# A helical minibinder against L-2-amino-thiazoline-4-carboxylic acid hydrolase

## The starting design

The starting design is an 88-residue minibinder that lays its helices 2 and 3 across a helical surface of bacterial L-2-amino-thiazoline-4-carboxylic acid hydrolase. Every structure and change in binding described here is computed, and none is measured.

Target sequence: MTIEKGKEIPWEKQREMLIDKYALKLPQLLQSLIELYGKDKGKEIYEKIFEVNFQKRSAQFKGKDVGDIMMAEVNIFPTFGWKIWVDKKEENGEPVWYEHLEVCPHFEATKKYKMSDPCEAICDMDCVMGEKYKVAKWQRVKHMPSGDNECCFRITRFK

Starting binder sequence: MKRRRRRRRNRRLRRLLRKAREFGENSNSEDDLIEMLMRLFVNFFDFIFSPDPDDWDEYIEDVEEFVEVLSEVIDMVLEKLRRRARRR

Predicted complex (target, then binder):
């Protein structure tokens, strides 16, 4: 395929456009399924699709703490438009992680293109699936769509 | 070595996209269409989250091409689901 004859777009702008495209895909899928099947059935189908990908990813967490894995992998996220950091603490003798999302490409893209906020398709699904597969508990403690300056999740172990 | 891994991944993805286009031309059940969406999204995320900083410019060009084609195929599958829903 040739990409000639169009307007030249700087690589930084091309990257922004690509980030927007991927950041919108899951929210768009959820919205389409809800329009097709109604809220309950559409969300059920969406969860089934998300669950397949979650199970594949969650296999890497067996015998490990999700919070530690996220701390080790934070360097990848800026490539895809996130600004994330993870803070590990101890509360009542147990490890606790605070996942801070100062920039979320899903929120930025849905805002830019005037869509509903993306959280039902993305972070809410991680919370639901984390509970279902006993991978980790994510508790939302700050939420940018609700007016906070970041999203933040408190991550704890099961048991 | 890095170039060989990328070429293998690109061939696998193009093969999936061709299979998905052929799949879209046939009469398919709702379950088959949902399964195709699952496959497409798994490969979409695997492809997007496999960056190679040493080949950043080439990676961006590859990503642009594949995101465009993959988005087209996803939209085709969703349109088939919309047509089935309108018949109910």
């Amino acid at each position: 395929m040739t990409i000639e004859k169009g307007k030249e777009i700087p690589w930084e702008k091309q990257r922004e456009m690509l980030i927007d495209k991927y950041a919108l895909k899951l929210p768009q899928l959820l919205q389409s399924l809800i329009e097709l099947y109604g809220k309950d059935k559409g969300k059920e189908i969406y969860e089934k699709i998300f669950e397949v990908n979650f199970q594949k990813r969650s296999a890497q967490f067996k015998g490990k703490d999700v919070g530690d894995i996220m701390m080790a992998e934070v360097n990848i996220f800026p490539t895809f438009g996130w600004k994330i950091w993870v803070d590990k603490k101890e509360e009542n003798g147990e490890p606790v992680w605070y996942e801070h999302l100062e920039v979320c490409p899903h929120f930025e893209a849905t805002k830019k293109y005037k869509m509903s906020d993306p959280c039902e398709a993305i972070c809410d699904m991680d919370c639901v699936m984390g509970e279902k597969y006993k991978v980790a508990k994510w508790q939302r403690v700050k939420h940018m769509p609700s007016g906070d300056n970041e999203c933040c999740f408190r991550i704890t172990r099961f048991k | 070595m890095k170039r060989r891994r990328r070429r293998r991944r690109n061939r696998r993805l193009r093969r999936l996209l061709r299979k998905a286009r052929e799949f879209g031309e046939n009469s398919n059940s709702e379950d088959d269409l949902i399964e195709m969406l699952m496959r497409l999204f798994v490969n979409f995320f695997d492809f997007i989250f496999s960056p190679d900083p040493d080949d950043w410019d080439e990676y961006i060009e590859d990503v642009e091409e594949f995101v465009e084609v993959l988005s087209e195929v996803i939209d085709m599958v969703l349109e088939k689901l919309r047509r089935r829903a309108r018949r109910r």

Helix 2 presents a hydrophobic face, from binder Ile34 to Phe49, to target residues including Tyr22, Leu26, Leu29, Ile49 and Phe80. Binder Glu30 hydrogen-bonds to target Tyr37, and binder Asp46 forms a salt bridge with target Lys56. Helix 3 runs from target Trp11 past Leu18, Lys21 and Lys25 to Leu36.

Each variant is compared with the parent sequence, the best design up to that point, and its substitutions are carried forward only if it scores above that parent.

## Helix 2 and the ends of helix 3

The substitutions D46Y and L81V together are predicted to impair binding. In the parent sequence, binder Asp46 pairs with target Lys56, while binder Leu81 grazes target Leu36 and Tyr37. Tyrosine removes the charge and valine shortens the reach, but the variant has no reliable binding pose, and either change could be responsible.

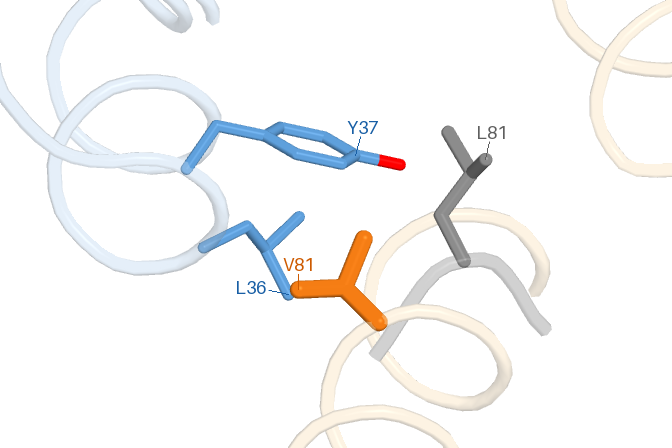
L81V near target Leu36 and Tyr37, with the variant laid onto the earlier design's pose, the old side chain in gray, the new one in orange and target residues in blue. Throughout, dashed lines are the polar contacts of just the one model drawn; only those that persist from model to model count as bonds in the text.

L37K with F49Q also scores below the parent sequence. Binder Leu37 and Phe49 originally rest against target Ile49 and Phe80, respectively, and the variant cannot be placed with confidence. Charged or polar groups probably suit these nonpolar partners poorly, although the two effects are not separated.

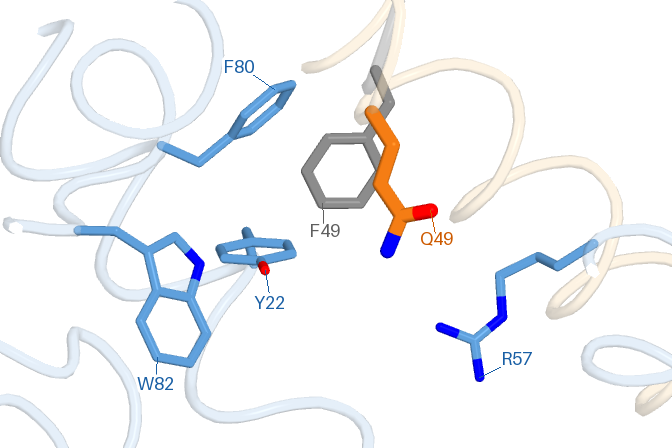
F49Q with target Tyr22, Arg57, Phe80 and Trp82.

W56F leaves predicted binding about the same. Binder Trp56 lies against target Arg15 and Thr79, whereas the smaller phenylalanine keeps no consistent contact. This suggests that the tryptophan contributes little despite its size.

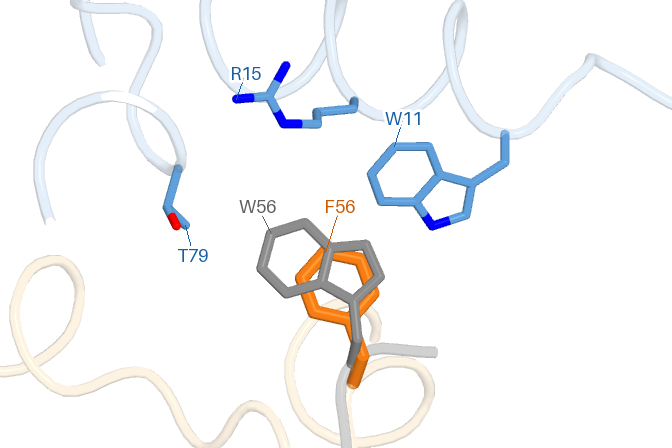
W56F with target Trp11, Arg15 and Thr79.

R84I scores level with the parent sequence. Neither arginine nor isoleucine engages the target steadily from this position late in helix 3, so exchanging a charge for a hydrophobic group has little to act on.

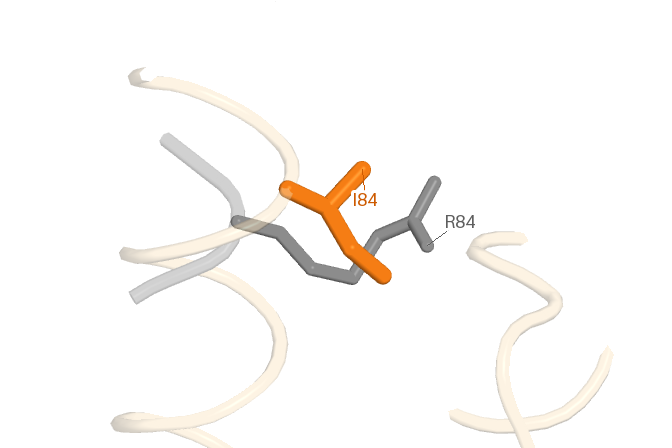
R84I, with no target residue close enough to be drawn.

Combining F49W and E61R is expected neither to help nor to hurt. At binder position 49, tryptophan contacts target Phe77 where phenylalanine contacts Phe80, exchanging one aromatic partner for another. Binder position 61 has no lasting target contact with either charge. The starting design remains the parent sequence.

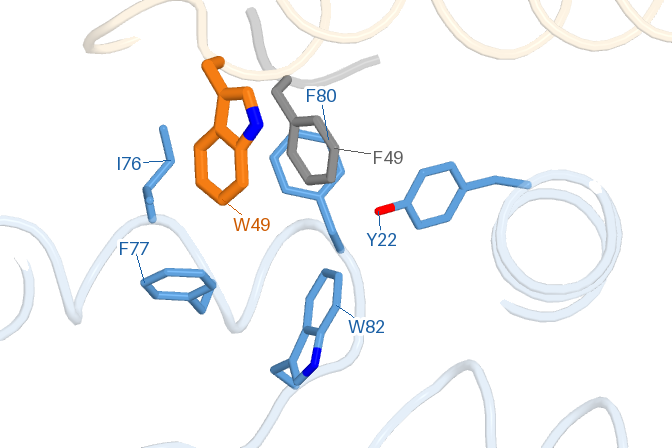
F49W with target Tyr22, Ile76, Phe77, Phe80 and Trp82.

## The surface from target Leu18 to Leu26

V67F with S71D is predicted to improve binding greatly. Binder Val67 reaches only target Lys21, but phenylalanine spreads across Leu18, Lys21 and Tyr22. One turn along helix 3, the hydrogen bond from binder Ser71 to target Lys25 gives way to salt bridges from Asp71 to both Lys21 and Lys25. Elsewhere, binder Leu37 gains target Leu29 and binder Pro51 loses target Phe80.

Lysine has a hydrocarbon stem and a positive tip, so a ring beside a carboxylate plausibly satisfies both parts. The share of each substitution is unknown, and both enter the parent sequence.

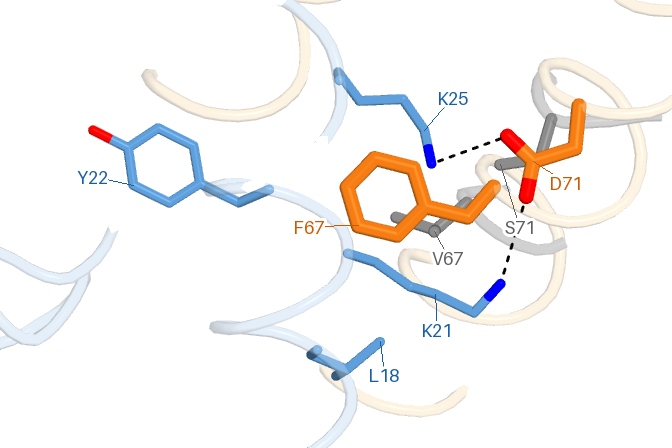
V67F and S71D with target Leu18, Lys21, Tyr22 and Lys25.

E64L with L70E scores far below this new parent. Binder Glu64 and Leu70 lie against target Leu18 and Lys25 before the change, and no dependable pose emerges after it. Leucine beside a leucine and glutamate beside a lysine both look reasonable, so the contacts offer no clear explanation. One possibility is that position 70 needs to cover the lysine's stem.

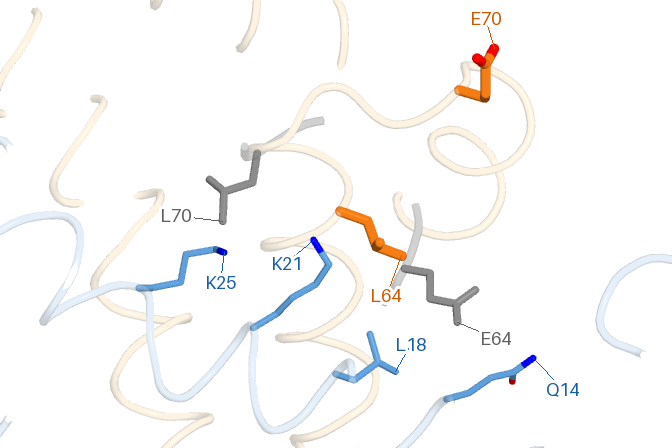
E64L and L70E, laid onto the earlier design's pose, with target Gln14, Leu18, Lys21 and Lys25.

On helix 2, F45L is expected to hurt binding. Leucine keeps the same target partners as phenylalanine, Leu26 and Asn53. Around it, binder Leu37 loses target Leu29, while binder Val42 and Phe67 gain target Val52 and Lys25, respectively. These shifts do not settle the cause, though the smaller side chain may fill the space less completely.

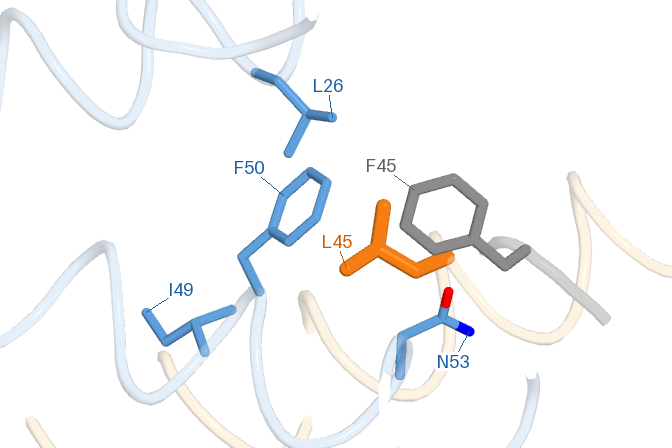
F45L with target Leu26, Ile49, Phe50 and Asn53.

D71Q with L81K is predicted to impair binding severely. Neutral glutamine cannot form the salt bridges that binder Asp71 makes to target Lys21 and Lys25, and binder Lys81 brings a charge to a position that brushes target Leu36 and Tyr37. The model finds no convincing pose. The starting design holds a pose with neutral serine at 71, so the lost negative charge may be only part of the reason.

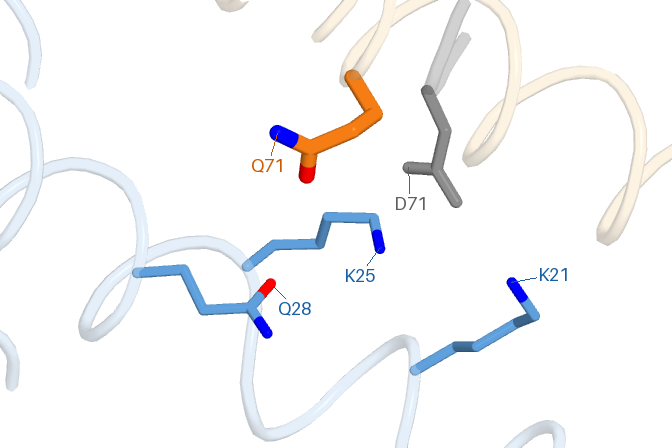
D71Q, laid onto the earlier design's pose, with target Lys21, Lys25 and Gln28.

The pair I60L and L78V scores far below the parent sequence. Binder Ile60 contacts target Trp11 and Leu18, and binder Leu78 contacts target Ser32, but the variant's placement is uncertain. Both substitutions preserve hydrophobicity, which points to side-chain shape or reach as the cause without showing at which position.

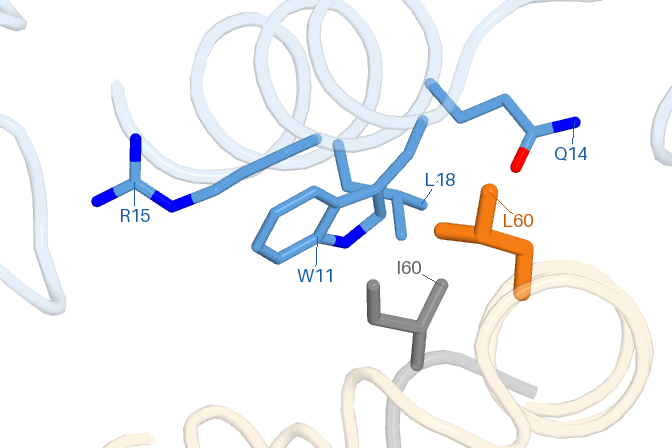
I60L with target Trp11, Gln14, Arg15 and Leu18.

I48V is predicted to impair binding. Valine still sits against target Tyr22 and Phe80, as binder Ile48 does, but it is one carbon smaller. A looser fit against these rings is the likely cost.

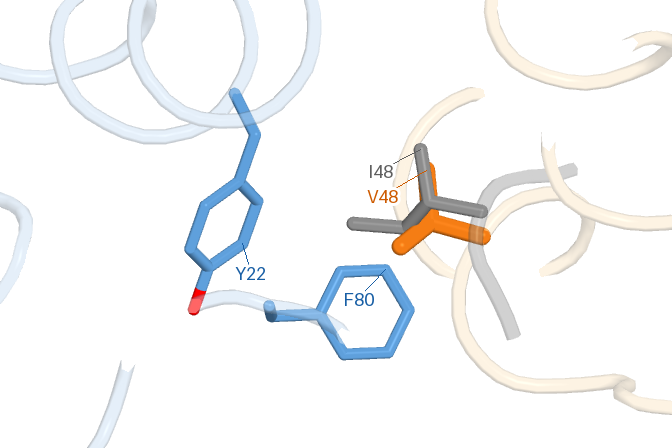
I48V with target Tyr22 and Phe80.

## The edge near target Leu36 and Tyr37

E30S with V42T is expected to hurt binding substantially. Binder Glu30 both lies against target Tyr37 and hydrogen-bonds to it, while binder Val42 only skims target Val52, Asn53 and Lys56. The variant lacks a trustworthy pose. Serine may be too short to keep the hydrogen bond, although the new hydroxyl at position 42 could also contribute.

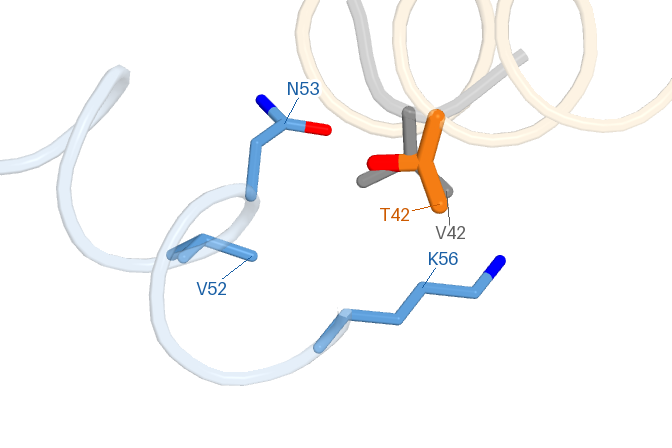
V42T, laid onto the earlier design's pose, with target Val52, Asn53 and Lys56.

E30I with E64D likewise scores far below the parent sequence, and no binding mode is well defined. The isoleucine side chain cannot hydrogen-bond to target Tyr37, and aspartate shortens the binder side chain that meets target Leu18. Either could matter.

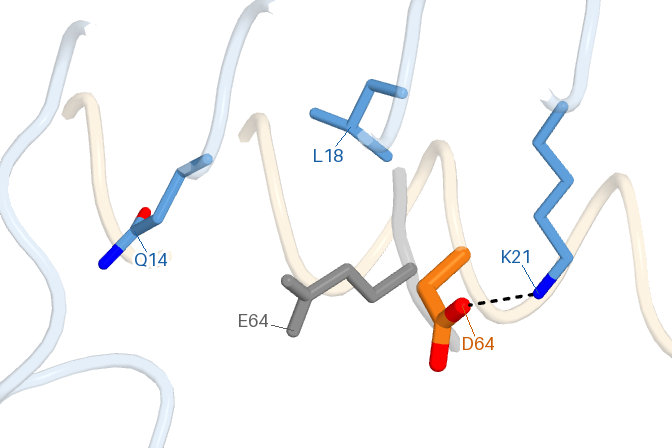
E64D with target Gln14, Leu18 and Lys21.

E30F alone is predicted to impair binding sharply. A phenyl ring could in principle stack with target Tyr37, but it gives up the hydrogen bond, and the complex is no longer modelled with confidence. This variant isolates binder position 30. With the serine and isoleucine variants, it suggests that glutamate's combination of reach and a hydrogen-bond acceptor is what suits this site.

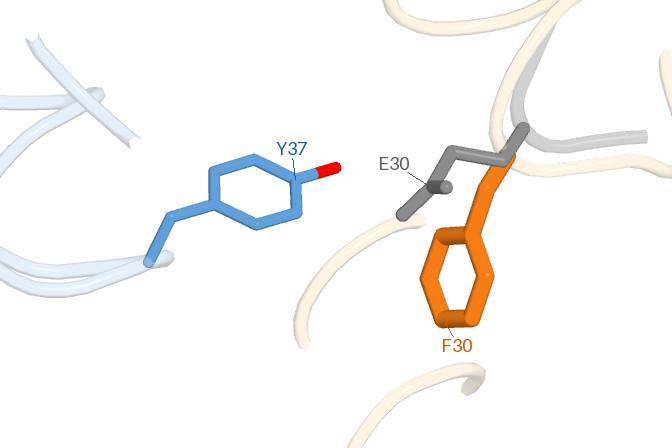
E30F, laid onto the earlier design's pose, with target Tyr37.

L78F is expected to help binding. Binder Leu78 touches only target Ser32, whereas phenylalanine also reaches Leu29, Leu33 and Leu36. Binder Arg82 loses its contact with target Leu36, and binder Val42 settles against target Val52. The larger ring appears to fill a leucine-lined patch that the original side chain leaves open, consistent with the poor score of the earlier variant carrying valine here. L78F joins the parent sequence.

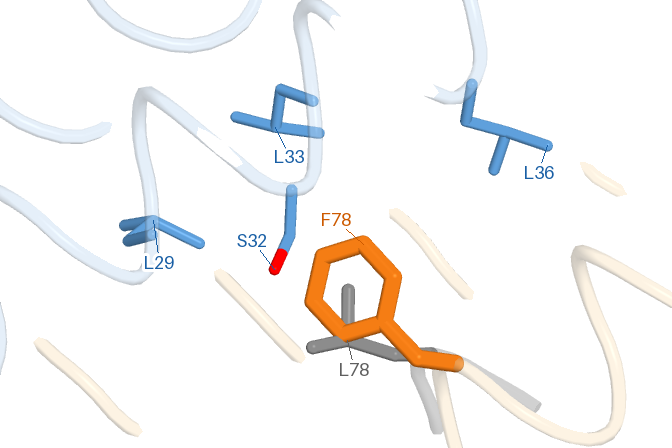
L78F with target Leu29, Ser32, Leu33 and Leu36.

## The central faces of helices 2 and 3

L37K with V63I scores far below the updated parent. Binder Leu37 contacts target Ile49 and binder Val63 contacts target Leu18, but the variant yields no credible pose. Both variants containing L37K fare poorly, as expected for a charge placed among hydrophobic residues. Neither tests it alone, however, and the added bulk at position 63 may also cost something.

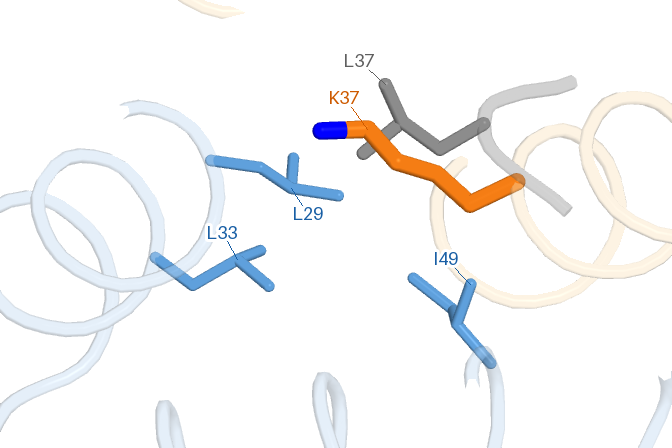
L37K with target Leu29, Leu33 and Ile49.

F41V with E64V is predicted to improve binding. At binder position 41, valine keeps target Leu26 and Ile49, gives up Lys25 and Leu29, and picks up Asn53. Binder Val64 makes firm contact with target Leu18, which glutamate now only grazes. Binder Val42 also gains target Asn53, while binder Ile60 loses target Trp11.

A smaller residue at 41 may let helix 2 seat differently, and a compact nonpolar one at 64 may suit Leu18. Neither is isolated, and the earlier result with E64L and L70E cautions that a hydrophobic residue at 64 is no guarantee. Both substitutions are carried forward.

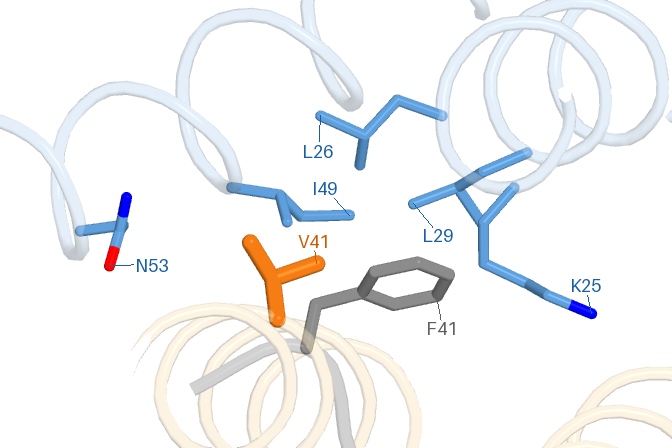
F41V with target Lys25, Leu26, Leu29, Ile49 and Asn53.

I34L with F44Y scores below the parent sequence. Binder position 34 keeps its contact with target Ile45. Binder Tyr44 retains the phenylalanine's contacts with target Tyr22 and Lys25, adds Leu26, and hydrogen-bonds to the Tyr22 backbone. Elsewhere, binder Phe45 gains target Phe50, but binder Met38 loses target Lys48 and binder Phe49 loses target Phe80. Those losses may outweigh the local gains, so a new hydrogen bond need not mean a better interface.

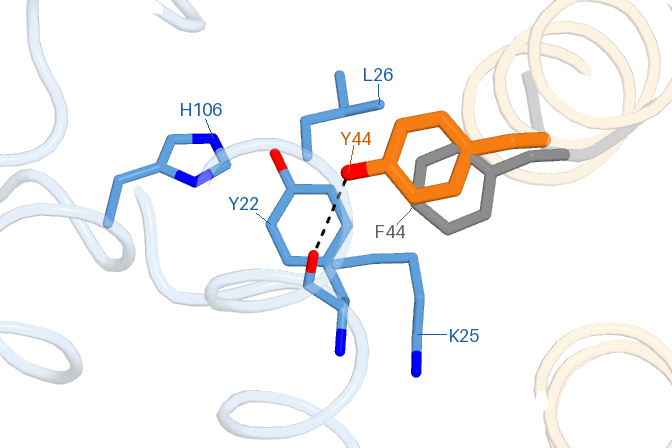
F44Y with target Tyr22, Lys25, Leu26 and His106.

## The interface as a whole

The best design carries F41V, E64V, V67F, S71D and L78F. It scores far above the starting design, and its interface is predicted with confidence.

Final binder sequence: MKRRRRRRRNRRLRRLLRKAREFGENSNSEDDLIEMLMRLVVNFFDFIFSPDPDDWDEYIEDVVEFFEVLDEVIDMVFEKLRRRARRR

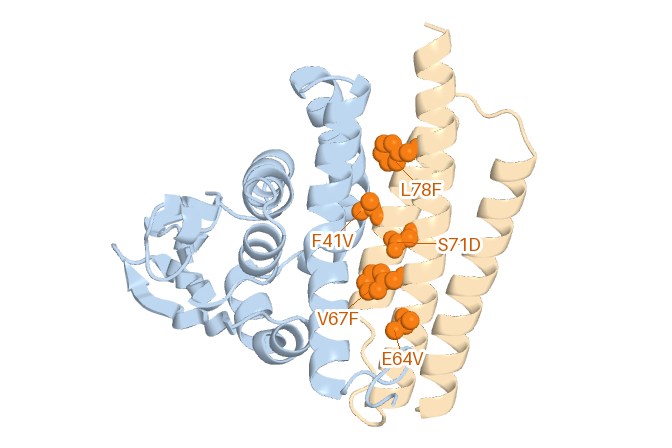
The whole final complex, with the target in pale blue, the binder in pale orange and the side chains that differ from the start as orange spheres.

The predictions favor a broad hydrophobic face with a few well-placed acidic residues. On binder helix 2, they favor Glu30 at target Tyr37, Phe45 at target Leu26 and Asn53, and Ile48 at target Tyr22 and Phe80, each supported by a single substitution. Paired variants also suggest keeping binder Leu37 nonpolar, position 49 aromatic and Asp46 opposite target Lys56.

On helix 3, the clearest single gain is binder Phe78 among target Leu29, Leu33 and Leu36. Binder Phe67 and Asp71 are favored together, providing a ring over target Leu18 and Tyr22 and a negative charge at target Lys21 and Lys25. Valines at binder positions 41 and 64 are likewise supported as a pair, so larger is not always better.

Binder positions 56, 61 and 84 appear indifferent to the changes tried. The predictions argue against replacing binder Glu30, shrinking positions 45 or 48 and, less certainly, putting charges at the nonpolar positions 37, 70 and 81.